# Redesigning a minibinder against a thioredoxin

The target is a thioredoxin, a small redox protein, from an unclassified member of the Methanosarcinaceae. The binder is a helical protein of 91 residues.

Target sequence: MSLELIDFSATWCGPCRMQKPILDELEKKYADKVNFRVVDIDELPDMARAFNIHAVPTLVVLVDGKEVSRFVGVSSKEKLETEIGKYL

Starting design: NLREVELRASARMTQIRQLMRDHADEAREARRIADELKAAMAAESPEAYDAYFRLSRHVYEREDDPLFAELAEILMEFMPLYDRVVRLRAQ

Here is the predicted structure of the unmutated complex.
Amino acid sequence: MSLELIDFSATWCGPCRMQKPILDELEKKYADKVNFRVVDIDELPDMARAFNIHAVPTLVVLVDGKEVSRFVGVSSKEKLETEIGKYL
Amino acid sequence: NLREVELRASARMTQIRQLMRDHADEAREARRIADELKAAMAAESPEAYDAYFRLSRHVYEREDDPLFAELAEILMEFMPLYDRVVRLRAQ
Repeated sequence: MSLELIDFSATWCGPCRMQKPILDELEKKYADKVNFRVVDIDELPDMARAFNIHAVPTLVVLVDGKEVSRFVGVSSKEKLETEIGKYL
Repeated sequence: NLREVELRASARMTQIRQLMRDHADEAREARRIADELKAAMAAESPEAYDAYFRLSRHVYEREDDPLFAELAEILMEFMPLYDRVVRLRAQ
């Protein structure tokens, strides 16, 4: 089973900068169990389109390559930990 | 709970539009996009997401200006609410 969290982000996105330290903390704690990835929507627009990304930041949780949930806007560490915990 | 989330999202849209009216010259392009967003929201059109994206990019690119910094804070609160409205309506 693979568990991935994709952070769809952009360089012009102030709220994305607020999200980053939360994701850094989660990565320190869960890197051995969760694959963390950042996708810049301007650098990889086809990927943003494939996931129907309409706002940044948007966090997408994938289990075995399949989207199981997403979070639009800045999300708390607690909210993200609760979701990740379902699949650990 | 849909009605409550709709009212909260609408309140943020009202705040944004009032702030833009109070600074009409500075906010001219942002107002144009916000008008498109409000119209698409009323029509429950997927075009609302496209309008939101254009508005948020316009605002966040200018957040060193005090007006746009304030708009950015309200927009950050608005989008999760509106996304939830859309998701609840789909149920």

The binder rests on the target through helices 3 and 4. From helix 3, F53, R57, Y60 and E61 surround the target's exposed W12, while Y49 and Y52 lie against the target's H54 and A55. From helix 4, M76 covers the target's P15, M18 and V74, and M79 and D83 meet the target's V72. Binder R57 and E63 form salt bridges with target D42 and R17, respectively.

All structures and changes in binding described here are computed, and none is confirmed by measurement. Every mutation is made in the binder, starting from the incumbent, the best design so far.

## P80V

Problem. P80, in helix 4, grazes the target's V72 and G73. Is P80V predicted to improve on the incumbent?

Solution. No, it is a step backward. Valine only brushes the target's V72, and binder M76 loses target M18. Proline's compact ring may help seat this helix.

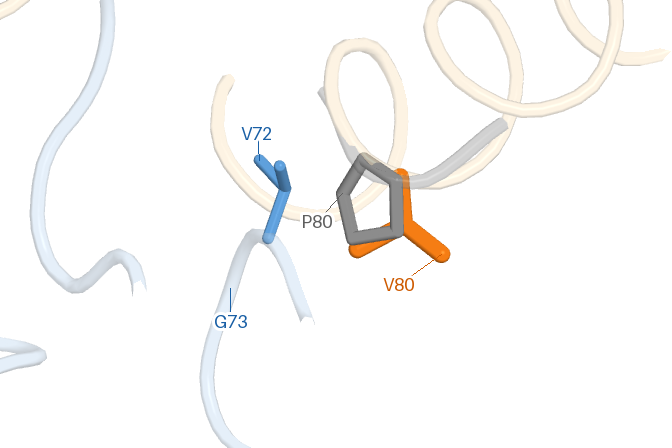
P80V beside target V72 and G73, with the old side chain gray, the new one orange and target residues blue. Here and below, any dashes link polar atoms that lie close in one sampled model; the description keeps to bonds found in a majority of the models.

## P80Y+R87K

Problem. P80 is as before, and R87, farther along helix 4, skims the target's R70. Could P80Y+R87K weaken the predicted interaction?

Solution. Yes, severely. No reliable bound arrangement emerges. Tyrosine may be too bulky for proline's place, though its effect cannot be separated from lysine's.

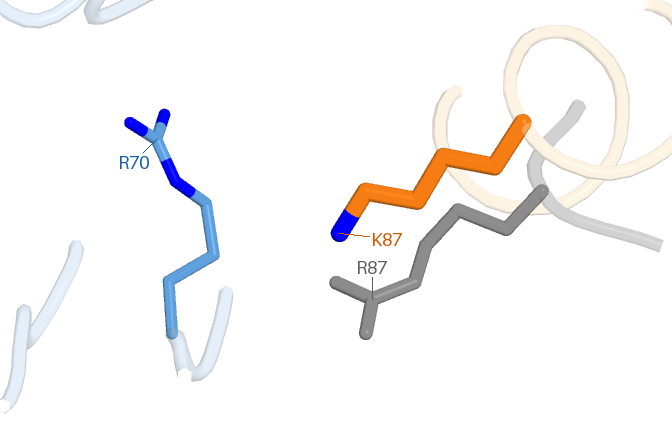
R87K near target R70.

## Y60R

Problem. Y60, in helix 3, lies against the target's W12 and P15. Is Y60R expected to hold the target more tightly?

Solution. Seemingly not; its modelled grip loosens greatly, leaving the pose uncertain. Tryptophan and proline both pack well against aromatic rings, and a flexible, charged arginine is probably a poor substitute.

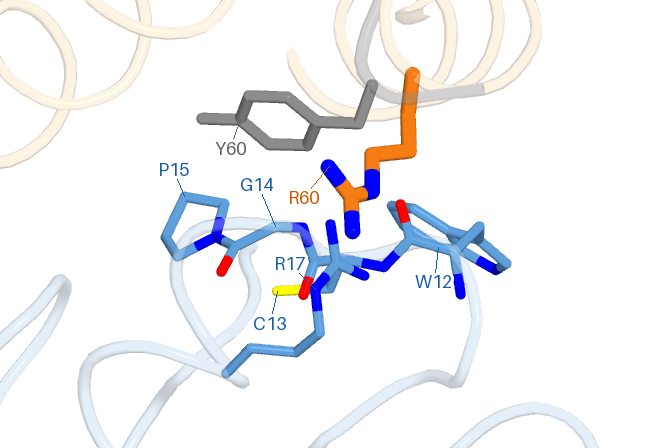
Y60R, overlaid on the earlier pose, with target W12, P15 and their neighbors.

## L19V+F53L+M79A

Problem. L19, in helix 1, has no lasting target contact. F53 touches target W12 and I41, and M79 touches target A55 and V72. Is L19V+F53L+M79A a predicted improvement?

Solution. No, it is roughly equal, so the incumbent stays. L53 packs against target H54 and A55 instead, A79 hardly reaches the target, and V19 stays clear. The smaller hydrophobic residues may be tolerated, or their effects may cancel.

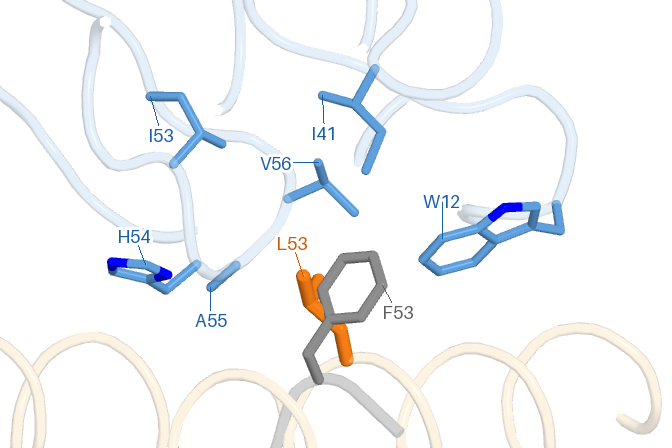
F53L among target W12, I41, H54 and A55.

## Y49E+D83E

Problem. Y49 rests on the target's H54, and D83 on its V72. Could Y49E+D83E weaken binding in the model?

Solution. Yes, it likely does. Both glutamates keep those partners, and E49 adds a hydrogen bond to target H54. Binder F53 and S56 also gain packing, so the contacts do not explain the decline.

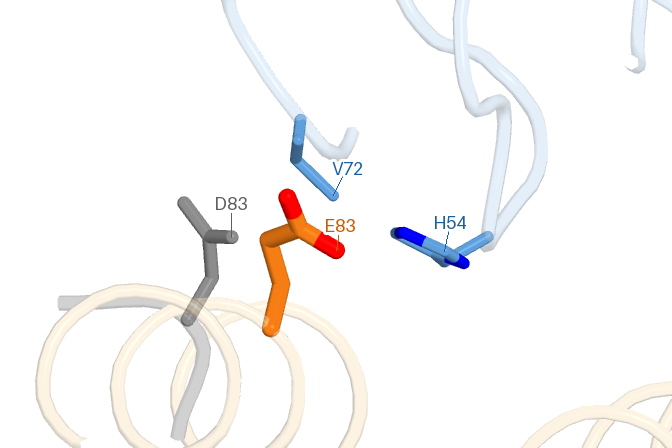
D83E with target H54 and V72.

## Y49F+R57N

Problem. Y49 meets target H54, while R57 lies along target W12 and pairs with target D42. Is Y49F+R57N predicted to grip more tightly?

Solution. Seemingly not; it fares far worse and finds no dependable pose. Asparagine lacks arginine's reach and charge, a plausible cause, although Y49F may contribute.

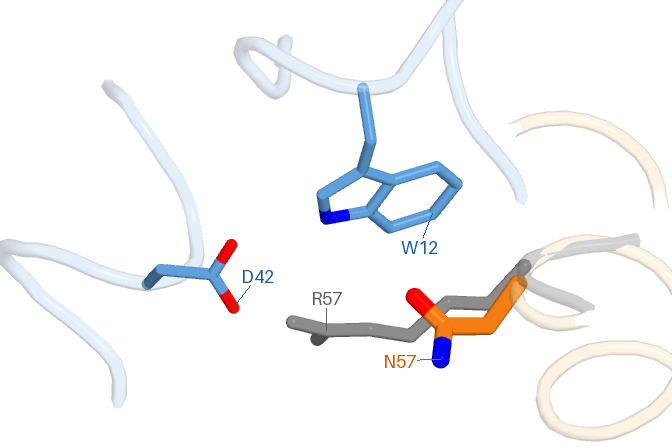
R57N, overlaid on the earlier pose, with target W12 and D42.

## R57D+E63R+R87F

Problem. R57 and the loop residue E63 form salt bridges with target D42 and R17, and R87 skims target R70. Is R57D+E63R+R87F a predicted advance?

Solution. No, it is a large step backward, with no trustworthy placement. Both bridges would become like-charge pairs, and aspartate would cover less of target W12. No single mutation can be blamed.

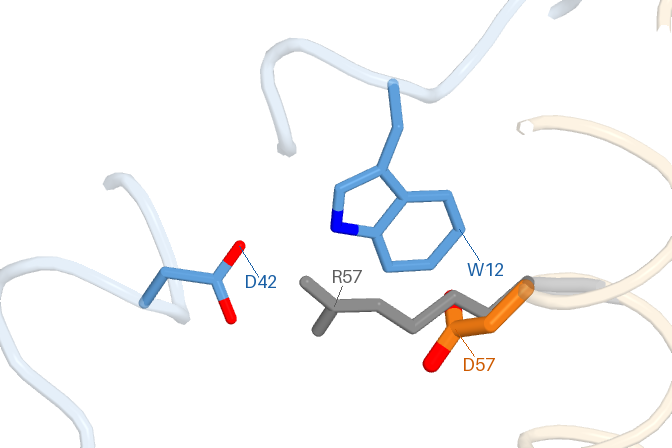
R57D, overlaid on the earlier pose, with target W12 and D42.

## Y52L+F53L+Y60E

Problem. In helix 3, Y52 touches target A55, F53 touches target W12 and I41, and Y60 touches target W12 and P15. Could Y52L+F53L+Y60E weaken the computed interaction?

Solution. Yes, greatly, and the binder's position becomes unclear. F53L is tolerated in an earlier combination, so suspicion falls on the charge replacing Y60 or the combined loss of aromatic surface.

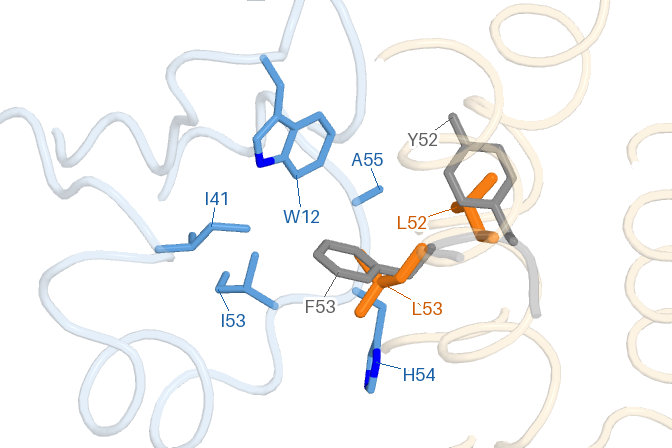
F53L and Y52L, overlaid on the earlier pose, with target W12, I41, H54 and A55.

## S56K+Y60L+R87H

Problem. S56 grazes the target's W12, Y60 covers its W12 and P15, and R87 brushes its R70. Is S56K+Y60L+R87H expected to hold on more tightly?

Solution. Seemingly not; the predicted grip is far looser and the pose unresolved. Leucine may not replace a flat ring, and lysine may crowd the target's tryptophan, but neither is tested alone.

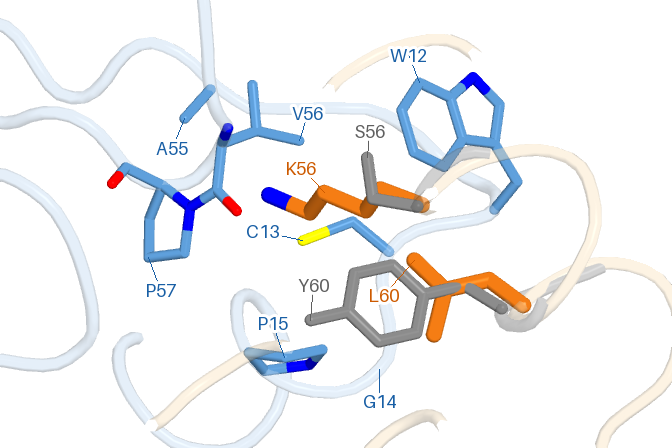
Y60L and S56K, overlaid on the earlier pose, with target W12, P15, A55 and V56.

## Y49S+L75V

Problem. Y49 packs against target H54, while L75, in helix 4, makes no steady target contact. Is Y49S+L75V predicted to improve on the incumbent?

Solution. Yes, and it becomes the incumbent. S49 hydrogen-bonds to target H54, and V75 stays off the target. Binder F53 gains target A55 and V56, and M79 also reaches that valine, while E63 loses its salt bridge.

A smaller residue at 49 may let the binder settle closer. The hydrogen bond alone is probably insufficient, since E49 also makes one, and L75V may share the credit.

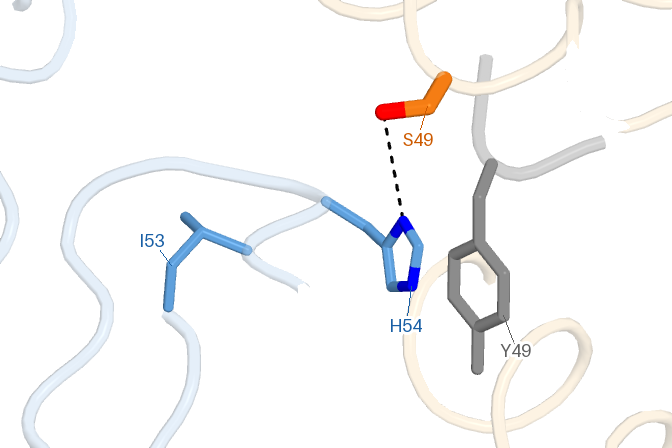
Y49S beside target I53 and H54.

## V86I

Problem. V86, in helix 4, packs against the target's H54. Could V86I weaken the predicted interaction?

Solution. Unlikely; it should strengthen it, and this mutant becomes the incumbent. Isoleucine keeps the same partner, and its extra carbon probably covers the histidine ring more fully.

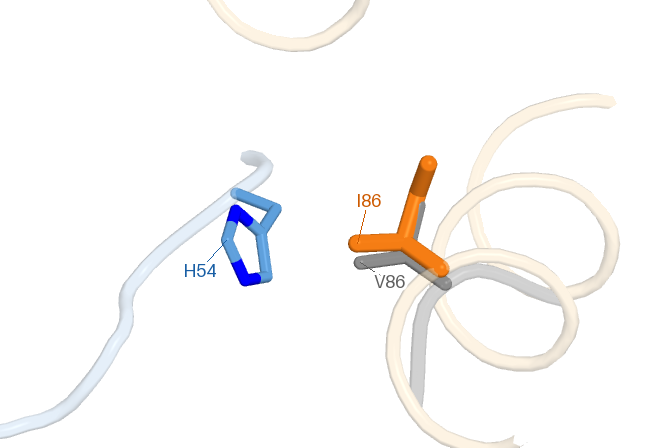
V86I against target H54.

## R12A+M76E+M79A

Problem. Binder R12, in helix 1, has no steady target contact. M76 covers target P15 and M18, and M79 spans target A55, V56, P57 and V72. Is R12A+M76E+M79A modelled to grip more tightly?

Solution. Seemingly not; its grip loosens. E76 keeps target P15 but loses M18, and A79 makes only glancing contact, although binder P80 now packs on target V72. A12 stays clear. A charge on the nonpolar patch under position 76 is a likely liability.

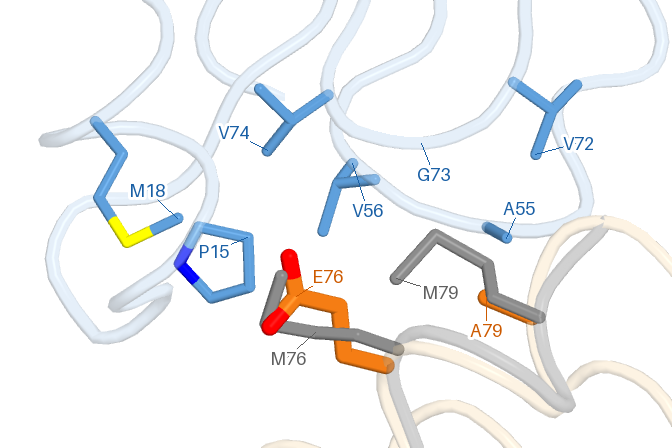
M79A and M76E with target P15, M18, A55, V56 and V72.

## R31I+E73R+F78L

Problem. R31, in helix 2, and E73 and F78, in helix 4, all lack steady target contacts. Is R31I+E73R+F78L a predicted improvement?

Solution. No, it is a large step backward. The new residues also stay off the target, while binder S56 packs on target W12 and E63 regains its salt bridge. These contacts do not explain the loss; perhaps the binder's own fold is disturbed.

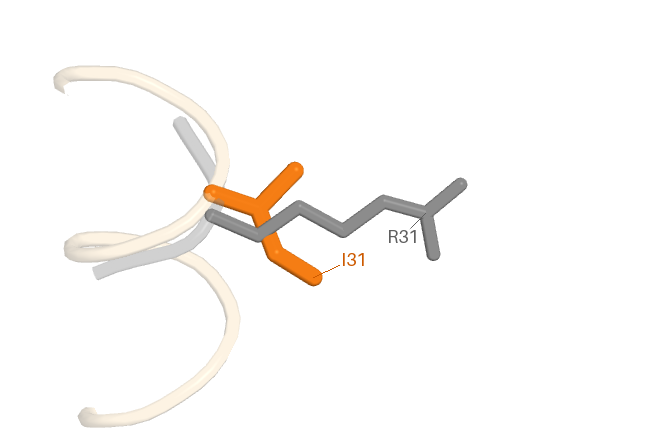
R31I, with no target residue close enough to draw.

## F53M+M76W+D83L

Problem. F53 now touches target W12, I41 and I53 through V56. M76 covers target P15 and M18, and D83 meets target V72. Could F53M+M76W+D83L weaken modelled binding?

Solution. Yes, sharply, leaving no convincing complex. All the replacements are hydrophobic, so shape may be the difficulty: methionine gives up a well-surrounded ring, and tryptophan may overfill its site. Their shares are unknown.

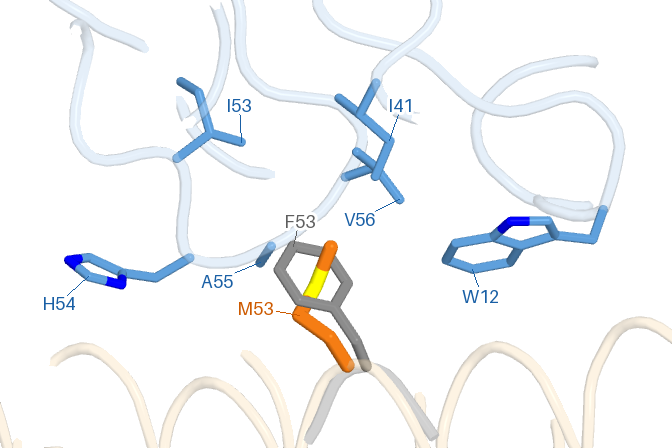
F53M among target W12, I41 and I53 through V56.

## S56G+R57Q+E63L

Problem. S56 grazes target W12, R57 packs against it, and E63 skims target G14, P15 and R17. Is S56G+R57Q+E63L expected to hold on more tightly?

Solution. Seemingly not; it does far worse, with no settled pose. Glycine may destabilize helix 3, and glutamine may cover the tryptophan less well. The incumbent's R57 no longer shows its salt bridge, so packing seems the likelier loss.

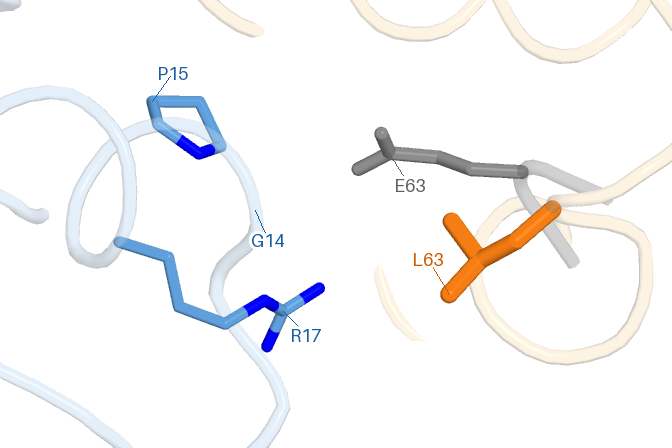
E63L, overlaid on the earlier pose, with target G14, P15 and R17.

## V5L+Y52F+M79A

Problem. V5, in helix 1, has no lasting target contact. Y52 rests on target A55, and M79 spans target A55 through P57 and V72. Is V5L+Y52F+M79A predicted to improve on the incumbent?

Solution. Yes, and it takes over. F52 keeps target A55, A79 only brushes the target, and L5 stays clear. Binder S56 and P80 now pack on target W12 and V72, respectively.

Dropping tyrosine's hydroxyl may suit the nonpolar alanine. M79A has appeared in level, losing and winning mutants, so its own effect remains unknown.

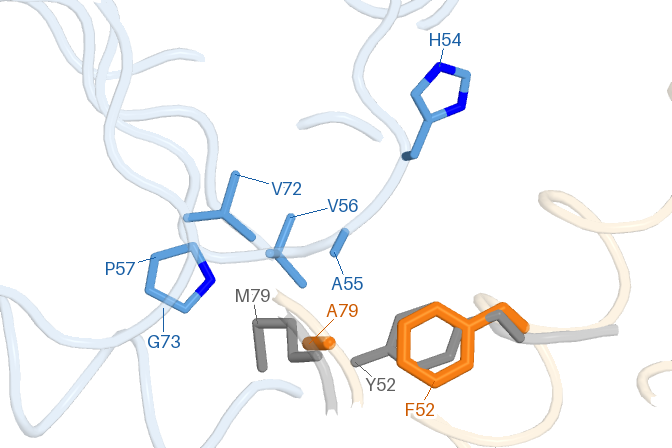
M79A and Y52F with target A55, V56, P57 and V72.

## The final design

The best design overall carries V5L+Y49S+Y52F+L75V+M79A+V86I. It is predicted to bind far better than the start, with a confidently modelled interface.

Final sequence: NLRELELRASARMTQIRQLMRDHADEAREARRIADELKAAMAAESPEASDAFFRLSRHVYEREDDPLFAELAEIVMEFAPLYDRVIRLRAQ

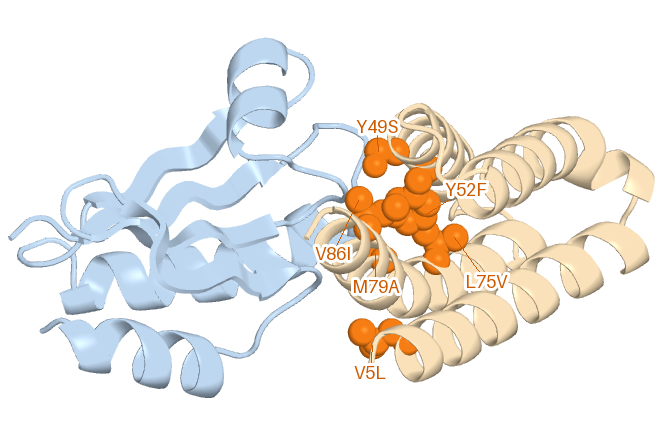
The final complex, with the target pale blue, the binder pale orange and side chains that differ from the start as orange spheres.

## What this target wants

The predictions favor a binder that surrounds the target's W12 with F53, S56, R57, Y60 and E61. Position 60 appears to need its aromatic ring, and position 57 its long arginine. Every mutant replacing either does far worse, though only Y60R is tested alone.

Around the target's H54 and A55, they favor a small hydrogen-bonding serine at binder position 49, phenylalanine at 52 and 53, tyrosine at 82 and isoleucine at 86. V86I is the only gain traced to a single mutation. Along helix 4, flexible, nonpolar M76 suits target P15 and M18, while P80 and D83 sit against target V72. Alanine can serve at 79. Binder R87 packs on target R70 despite their like charges.

The predictions argue against charge at 60 or 76, shorter side chains at 57 and larger ones at 80. Added hydrogen bonds and salt bridges do not guarantee a predicted gain, and even mutations away from the interface can be costly.